Student: The target is a DUF2508 domain-containing protein, with this sequence: MFFQKKGKLRKEYDDNLIVLLEKVKNEWLRQKRMVEQSVEPSQDVLCSLKIAEAKYFFLLKEAKRRPVKMEQW

The starting nanobody is: EVQLVESGGGLVQAGGSLRLSCAASGFIFSINTMGWYRQAPGKQRVVVASILNAGITDYPDSVKGRFTISRDNAKNTVYLQMNSLKPEDTAVYYCAKLDIRPDGIIPHWGQGTQVTVSS

Modelled complex:
Amino acid sequence: MFFQKKGKLRKEYDDNLIVLLEKVKNEWLRQKRMVEQSVEPSQDVLCSLKIAEAKYFFLLKEAKRRPVKMEQW
Amino acid sequence: EVQLVESGGGLVQAGGSLRLSCAASGFIFSINTMGWYRQAPGKQRVVVASILNAGITDYPDSVKGRFTISRDNAKNTVYLQMNSLKPEDTAVYYCAKLDIRPDGIIPHWGQGTQVTVSS
């Protein structure tokens, strides 16, 4: 289990963080698929993809700073 | 098909430097997360650097400040600059395309390049 931590966290915090991370990840991946299927994506589309990517990895890095440390990447 | 070809490994004295290169083909390089991993004998393969489409980098504490990942999207190439090398950095170094999926991260590996740091 990739994000499971040893010991107990408040389940409510973990569930909310997991849900948020999944939502932001899926939005980024949807945009990436659109770019991959495009012949010549616009600069706006490419910029939006970078923003979505940055949002996901920022949140992922903040999740790794909590008392639960994730050693995989 | 994803192809990754590492080069630049070799034997170096402790305190020395090496620069690894990875030529990539078979995918849209510029929008993919790239990384460098290493595997010492008898150990698991572990990440030592990653770089995003947006250019954001990340490193484990064991190499932070000594290793620098960079990319050149015009050349479809990712680099690892390794400074202040230590004997514990001895490993096979792998370039990786990090395929990020909803259920996890799937690395696609190159053949690897040996780095040996003598004391």

All structures and effects here rest on computed predictions of the interface, not on measurements.

Numbering sequentially along each chain, the binder's Ala54 in CDR2 rests against target Lys50, and its backbone hydrogen-bonds to target Glu53. Should I expect histidine in place of Ala54 to boost binding?

Tutor: No, expect a steep decline. The complex cannot be modelled with confidence, so the reason is uncertain, but an imidazole ring may not fit where the loop runs so close to the target helix.

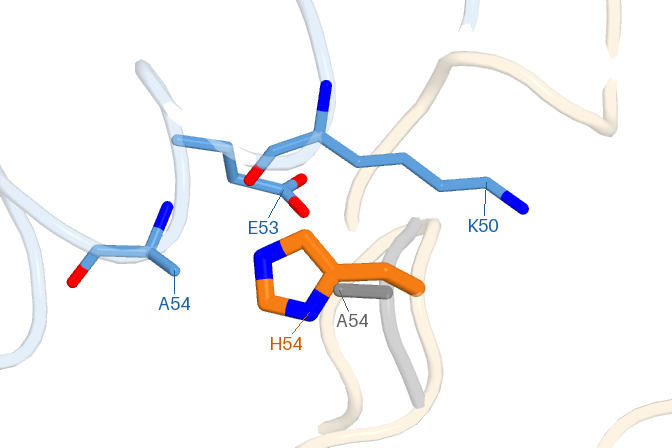
Histidine (orange) in place of Ala54 (gray), laid onto the earlier pose, with target Lys50, Glu53 and Ala54 in blue. Each close-up shows one of several predicted models, with close polar atoms joined by dashes; only those that persist from model to model count as bonds in the text.

Student: Next door, the binder's Asn53 touches target Lys50 and Glu53, with a backbone hydrogen bond to the latter. How does methionine in its place affect complex formation?

Tutor: Complex formation is predicted to be strongly favoured, making this the best design so far. Met53 keeps the backbone bond and lies against target Leu49 and Lys50, although binder Ile56 loses touch with target Ala54. A flexible nonpolar chain probably suits the leucine and the lysine's hydrocarbon stem better than a short amide does.

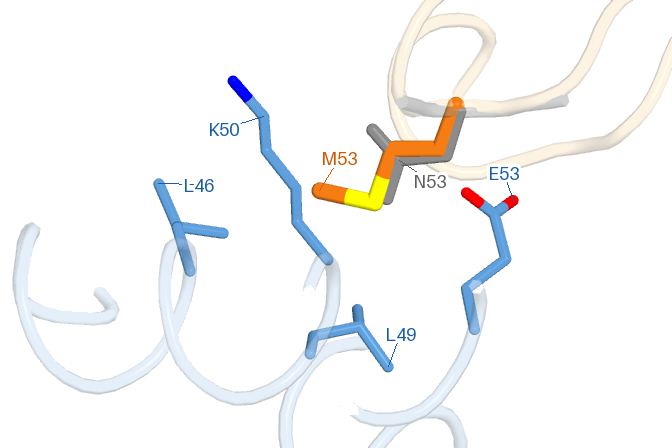
Methionine in place of Asn53, with target Leu46, Leu49, Lys50 and Glu53.

Student: In CDR3, the backbones of Arg101 and Pro102 hydrogen-bond to target Lys25, and the proline touches target Leu29. Which way does tyrosine in place of both shift affinity?

Tutor: Downward; affinity is predicted to drop. Both backbone bonds persist, but the Leu29 contact goes and the binder shifts on the target. Two large rings may be hard to accommodate, though neither can be blamed alone.

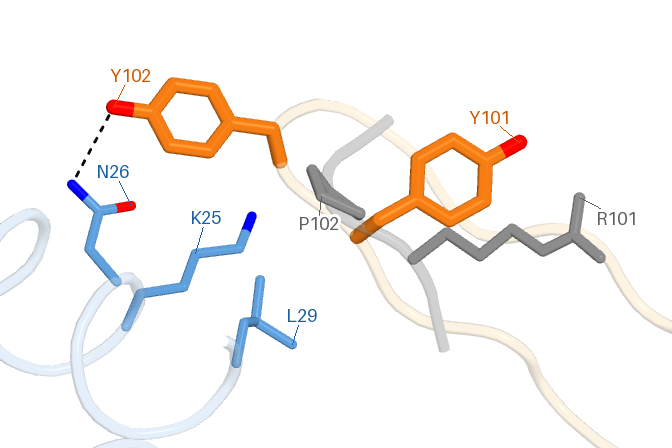
Tyrosines in place of Arg101 and Pro102, with target Lys25, Asn26 and Leu29.

Student: Ile100 in CDR3 contacts target Trp28, Phe57 and Trp73. Should I expect tyrosine in its place to boost binding?

Tutor: Yes, a boost is predicted, and Tyr100 joins Met53 in the best design so far. It keeps target Trp28 and Phe57 and trades Trp73 for Tyr56. Its ring plausibly fits well among these aromatic side chains.

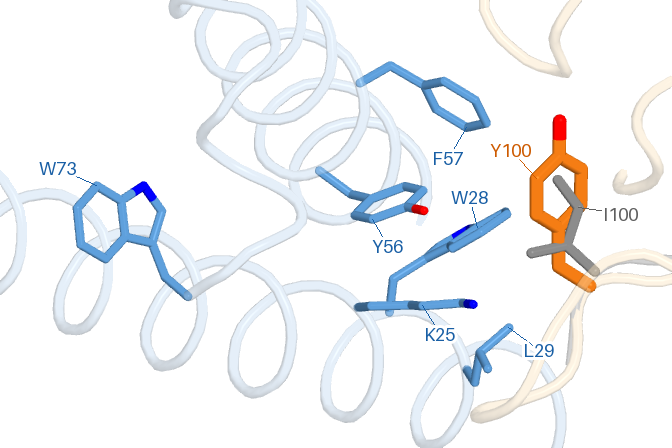
Tyrosine in place of Ile100, with target Trp28, Tyr56, Phe57 and Trp73.

Student: Gly104 in CDR3 only grazes target Lys25. Predict the effect of phenylalanine in its place on complex formation.

Tutor: It is predicted to leave complex formation essentially unaffected. The ring finds no lasting partner on the target, and glycine stays.

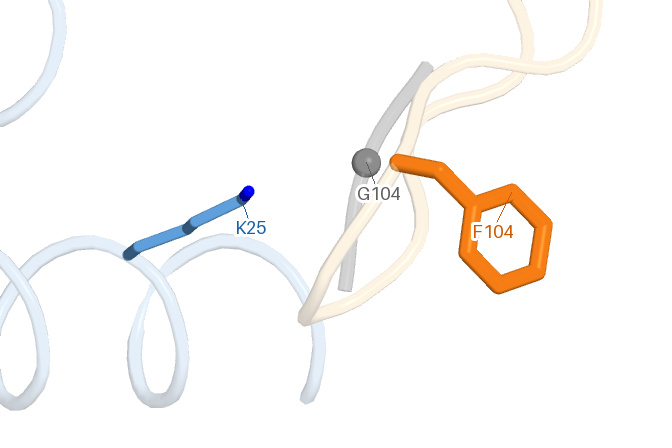
Phenylalanine in place of Gly104, with target Lys25.

Student: In CDR1, Ile31 touches target Lys32, Val35, Glu36 and Leu49, while binder Asn32 hydrogen-bonds to that lysine. Which way does affinity move with tryptophan in place of Ile31 and glutamine in place of Asn32?

Tutor: Sharply downward, by prediction, and no reliable bound arrangement emerges. Tryptophan may be too bulky, or the longer glutamine may misplace the hydrogen bond, but this design cannot separate the two.

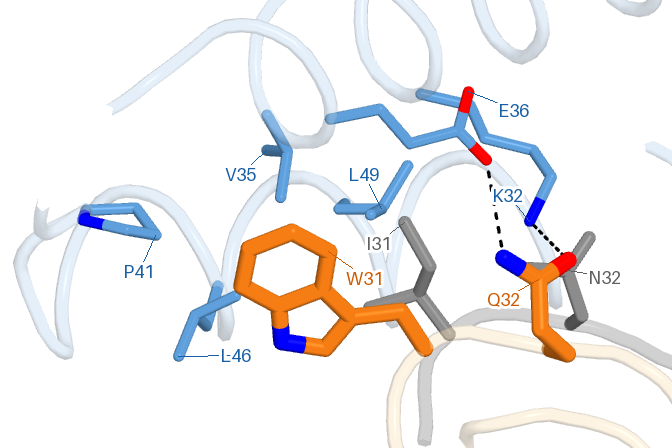
Tryptophan in place of Ile31 and glutamine in place of Asn32, with target Lys32, Val35, Glu36 and Leu49.

Student: Ile31 thus keeps those neighbours, and Leu52 in CDR2 lies against target Glu53 and Phe57. Should I expect a boost from valine in place of Ile31 together with tyrosine in place of Leu52?

Tutor: No, expect a large decline. Val31 retains only target Leu49, while Tyr52 keeps the leucine's partners. Binder Asn32 gains a hydrogen bond to target Glu36, and target Phe57 now meets binder Ile56 instead of Tyr100. The smaller valine may cover too little surface, or the new ring may disturb the aromatic packing, or both.

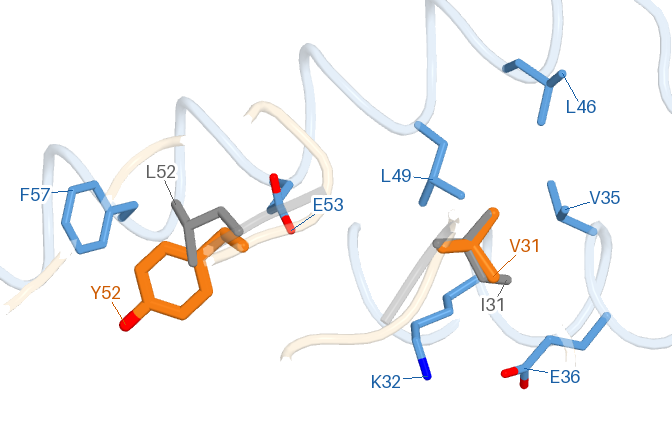
Valine in place of Ile31 and tyrosine in place of Leu52, with target Val35, Leu49, Glu53 and Phe57.

Student: The binder's Tyr100 sits among target Trp28, Tyr56 and Phe57. What does phenylalanine in its place do to complex formation?

Tutor: Little change is predicted. Phe100 touches the same residues, which suggests that the hydroxyl is dispensable. Tyrosine is kept.

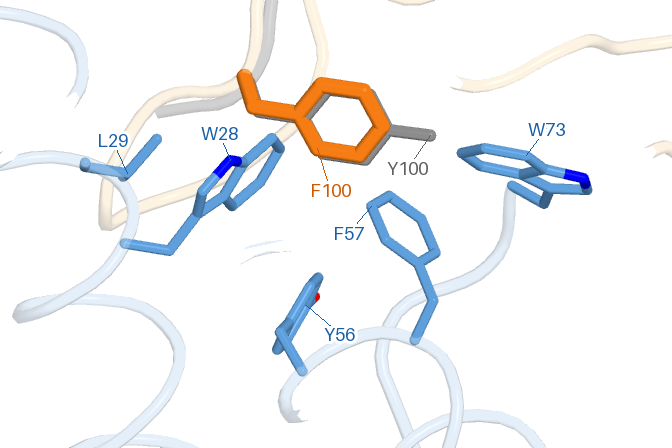
Phenylalanine in place of Tyr100, with target Trp28, Tyr56 and Phe57.

Student: Back at the binder's Gly104, just brushing target Lys25, predict the direction in which proline shifts affinity.

Tutor: Downward; affinity is expected to fall. Pro104 makes no stable target contact. Binder Arg101 and Pro102 lose their backbone bonds to target Lys25, and Pro102 leaves target Leu29. New hydrogen bonds, from binder Thr33 to target Glu53 and from the Tyr100 backbone to target Lys25, apparently do not compensate. Proline's rigidity probably reshapes the loop.

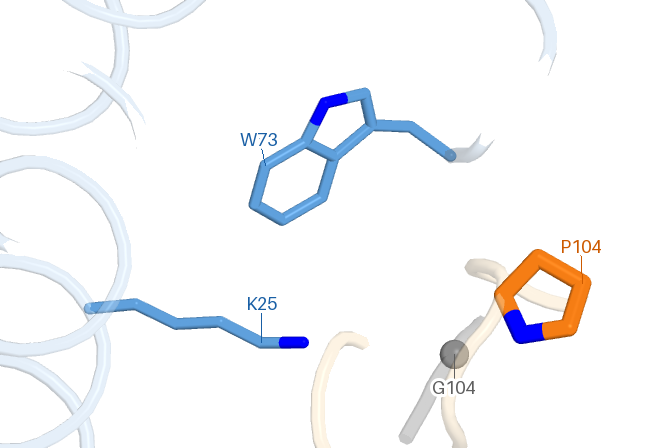
Proline in place of Gly104, with target Lys25 and Trp73.

Student: The binder's Pro102 touches target Leu29 and bonds through its backbone to target Lys25. Should I expect leucine in its place to boost binding?

Tutor: No, expect no real change. Leu102 keeps both contacts and adds target Asn26, so the proline ring seems unnecessary here. With no predicted gain, proline stays.

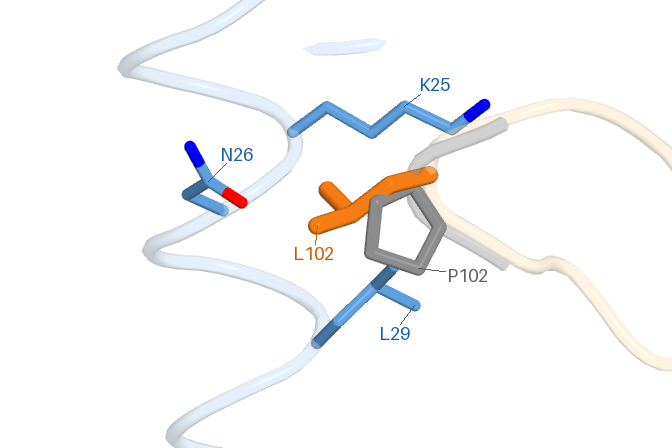
Leucine in place of Pro102, with target Lys25, Asn26 and Leu29.

Student: Thr33 in CDR1 scarcely reaches target Glu53 and Phe57. How does glutamate in its place affect complex formation?

Tutor: It is predicted to be about the same, so threonine remains. Glu33 leans on target Phe57 and binder Met53 reaches target Leu46, but binder Arg101 loses its backbone bond to target Lys25. The gains and the loss may cancel.

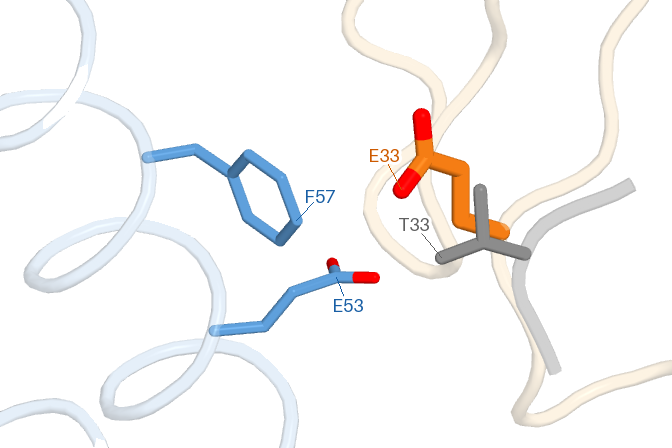
Glutamate in place of Thr33, with target Glu53 and Phe57.

Student: Which way does affinity shift with threonine in place of Tyr100, the binder's contact with target Trp28, Tyr56 and Phe57?

Tutor: Neither direction; predicted affinity holds, and tyrosine stays. Thr100 touches target Lys25, Trp28, Leu29 and Tyr56. Binder Thr33 picks up target Glu53 and Phe57, and binder Met53 adds target Leu46. Meanwhile, binder Ile31 leaves target Lys32, and binder Ala54 and Arg101 lose their backbone bonds. The rearrangement may make up for the missing ring.

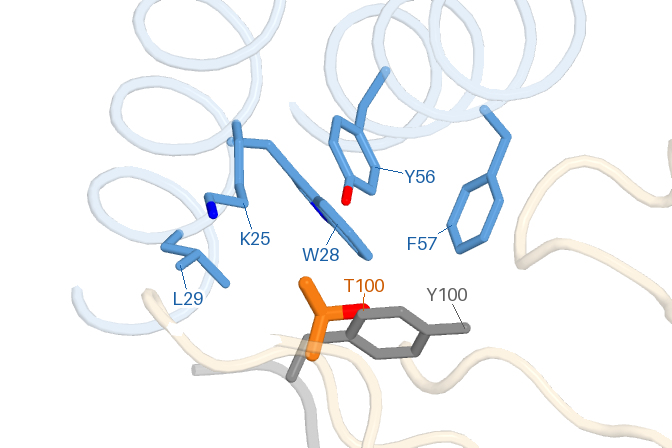
Threonine in place of Tyr100, with target Lys25, Trp28, Leu29, Tyr56 and Phe57.

Student: Should I expect a boost from aspartate in place of the binder's Gly104, given its faint contact with target Lys25?

Tutor: No, expect no change. Despite the opposite charges, Asp104 hardly meets the lysine either, and it is not carried forward.

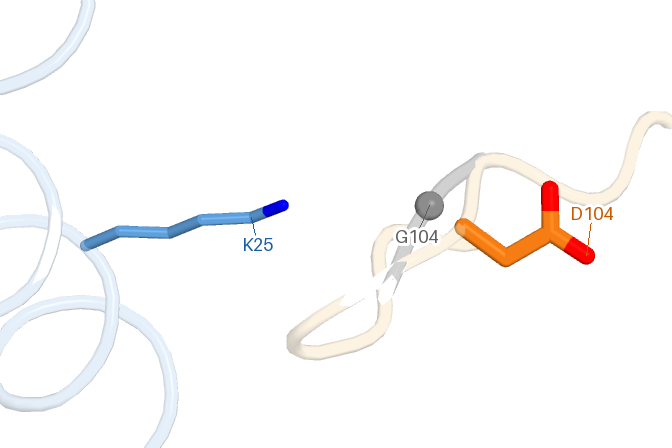
Aspartate in place of Gly104, with target Lys25.

Student: And how does serine in place of that glycine, at the fringe of target Lys25, affect complex formation?

Tutor: It is predicted to make little difference. The contact remains marginal, apparently giving the hydroxyl nothing useful to do, so glycine stays.

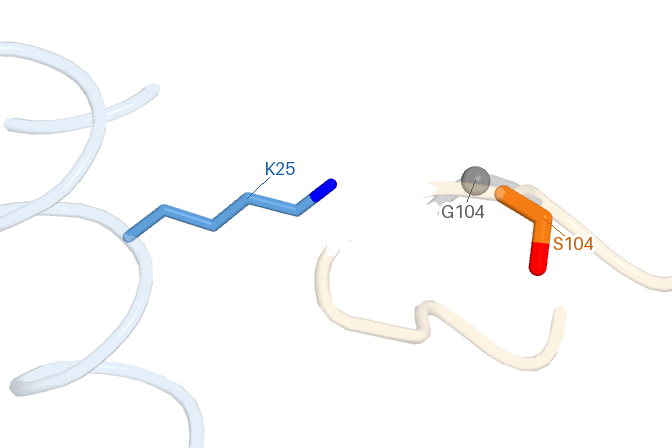
Serine in place of Gly104, with target Lys25.

Student: The binder's Met53 lies along target Leu49 and Lys50, its backbone bonded to target Glu53. Predict how glutamine in its place shifts affinity.

Tutor: Downward; a large drop is predicted. Gln53 keeps the backbone bond and touches target Lys50 and Glu53 but misses Leu49, just as asparagine does. Since glutamine is about as long as methionine, nonpolar character probably matters more than reach.

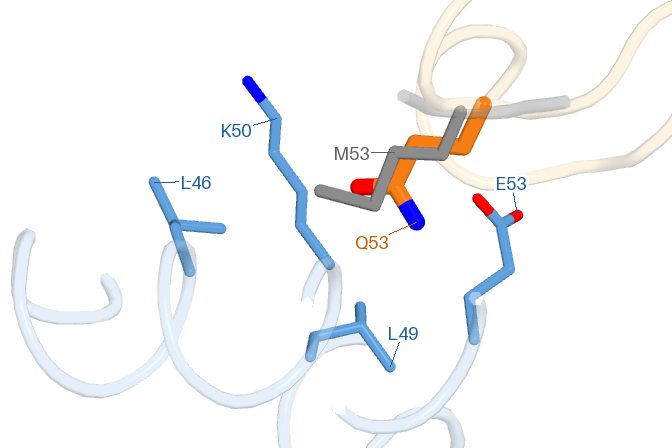
Glutamine in place of Met53, with target Leu46, Leu49, Lys50 and Glu53.

Student: Binder Leu52 rests on target Glu53 and Phe57, which binder Thr33 only skims. Should I expect valine in place of Thr33 plus threonine in place of Leu52 to boost binding?

Tutor: Yes, a boost is expected, and both enter the best design so far. Val33 nestles against target Trp28 and Phe57, while Thr52 keeps the leucine's partners and adds a hydrogen bond to target Glu53. Further along CDR2, Ile56 regains target Ala54, the Thr57 backbone bonds to target Lys61, and Asp58 forms a salt bridge with target Lys64. Binder Ile31 loses target Lys32. A nonpolar group beside the rings and a hydroxyl beside the carboxylate plausibly match the surface better, but neither substitution can take the credit alone.

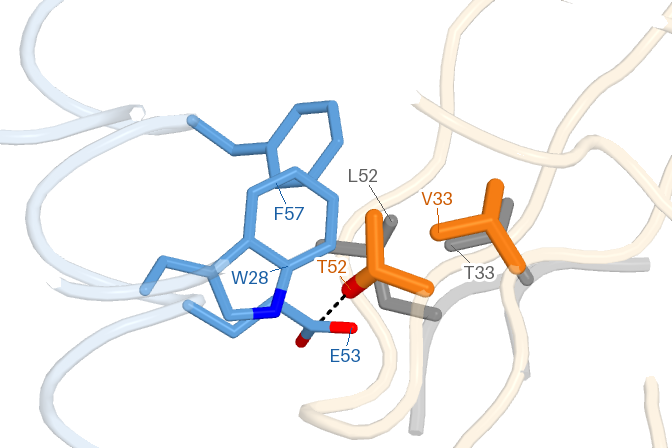
Valine in place of Thr33 and threonine in place of Leu52, with target Trp28, Glu53 and Phe57.

Student: In this design, binder Gly104 still only brushes target Lys25. What does glutamine in its place do to complex formation?

Tutor: Complex formation is predicted to be unaffected. Gln104 has no consistent contact with the target and may face solvent. Glycine is retained.

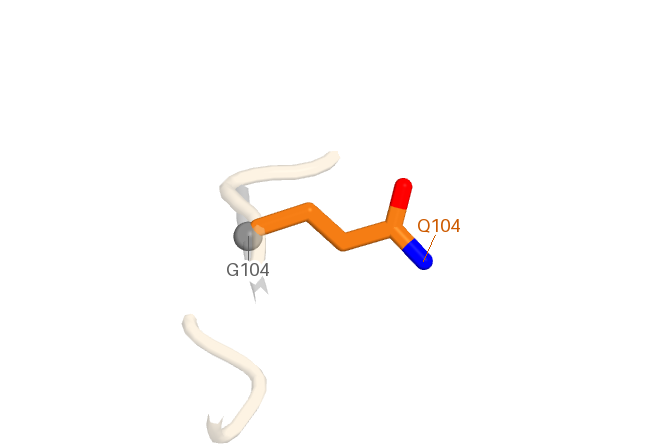
Glutamine in place of Gly104, with no target residue near enough to draw.

Student: The binder's Thr52 touches target Phe57 and hydrogen-bonds to target Glu53. Which way does asparagine in its place shift affinity?

Tutor: Downward; predicted affinity falls steeply. The binder cannot be placed reliably, so there are no contacts to explain it. Asparagine can also donate hydrogen bonds, but perhaps lacks the geometry of threonine's compact, branched side chain.

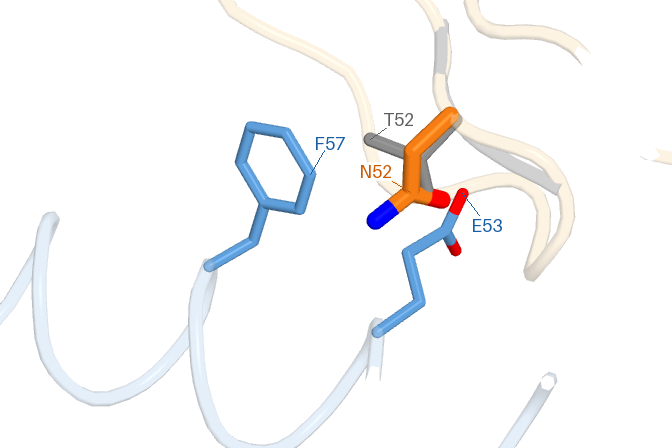
Asparagine in place of Thr52, laid onto the earlier pose, with target Glu53 and Phe57.

Student: Ile28 in CDR1 now makes only glancing contact with target Val35 and Glu36. Should I expect arginine in its place to boost binding?

Tutor: No, expect no appreciable change, so isoleucine stays. Arg28 hydrogen-bonds to the backbone of target Ser38 and touches target Pro41, but such peripheral contacts may only repay the cost of ordering a long side chain.

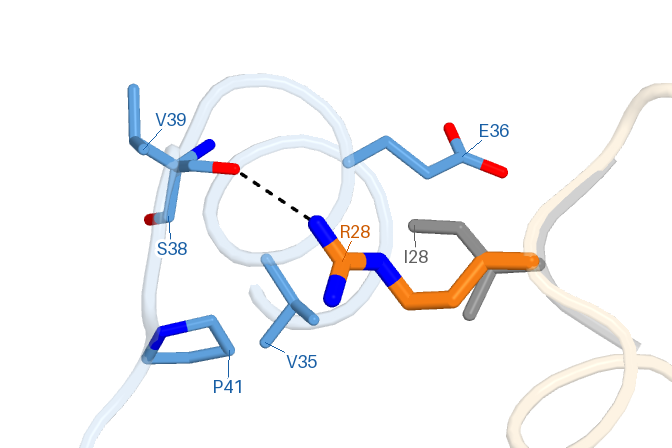
Arginine in place of Ile28, with target Val35, Glu36, Ser38 and Pro41.

Student: Which design ranks highest overall?

Tutor: The one carrying Val33, Thr52, Met53 and Tyr100. Its interface is modelled with confidence, and it is predicted to bind far better than the start. Its sequence is: EVQLVESGGGLVQAGGSLRLSCAASGFIFSINVMGWYRQAPGKQRVVVASITMAGITDYPDSVKGRFTISRDNAKNTVYLQMNSLKPEDTAVYYCAKLDYRPDGIIPHWGQGTQVTVSS

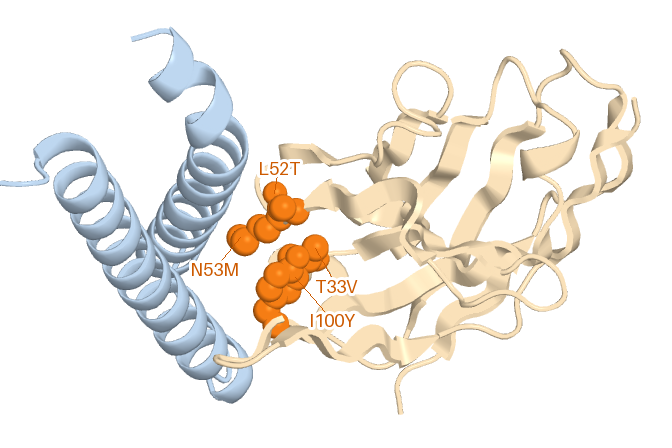
The whole final complex, with the target pale blue, the binder pale orange and the side chains that differ from the start as orange spheres.

Student: What does this target want from a binder?

Tutor: The predictions favour a close fit of CDR2 against the target's helical surface. That means nonpolar methionine at binder position 53 against target Leu49 and Lys50, a small alanine at 54, and threonine at 52, with the threonine hydroxyl and the backbones of 53 and 54 all bonding to target Glu53. Binder Ile56, Thr57 and Asp58 extend the interface to target Ala54, Lys61 and Lys64.

Around target Trp28, Tyr56 and Phe57, they favour valine at binder position 33, paired with Thr52, and tyrosine or phenylalanine at 100, although threonine there does about as well with rearranged contacts. They also favour keeping binder Ile31 against target Val35 and Leu49, binder Asn32 bonded to target Lys32, and the CDR3 backbone at 101 and 102 beside target Lys25.

Binder position 28 accepts arginine, 102 accepts leucine, and 104 accepts varied side chains, all without predicted gain. The predictions argue against amides at 53, histidine at 54, asparagine at 52 and proline at 104, and against pairing Trp31 with Gln32, Val31 with Tyr52, or Tyr101 with Tyr102.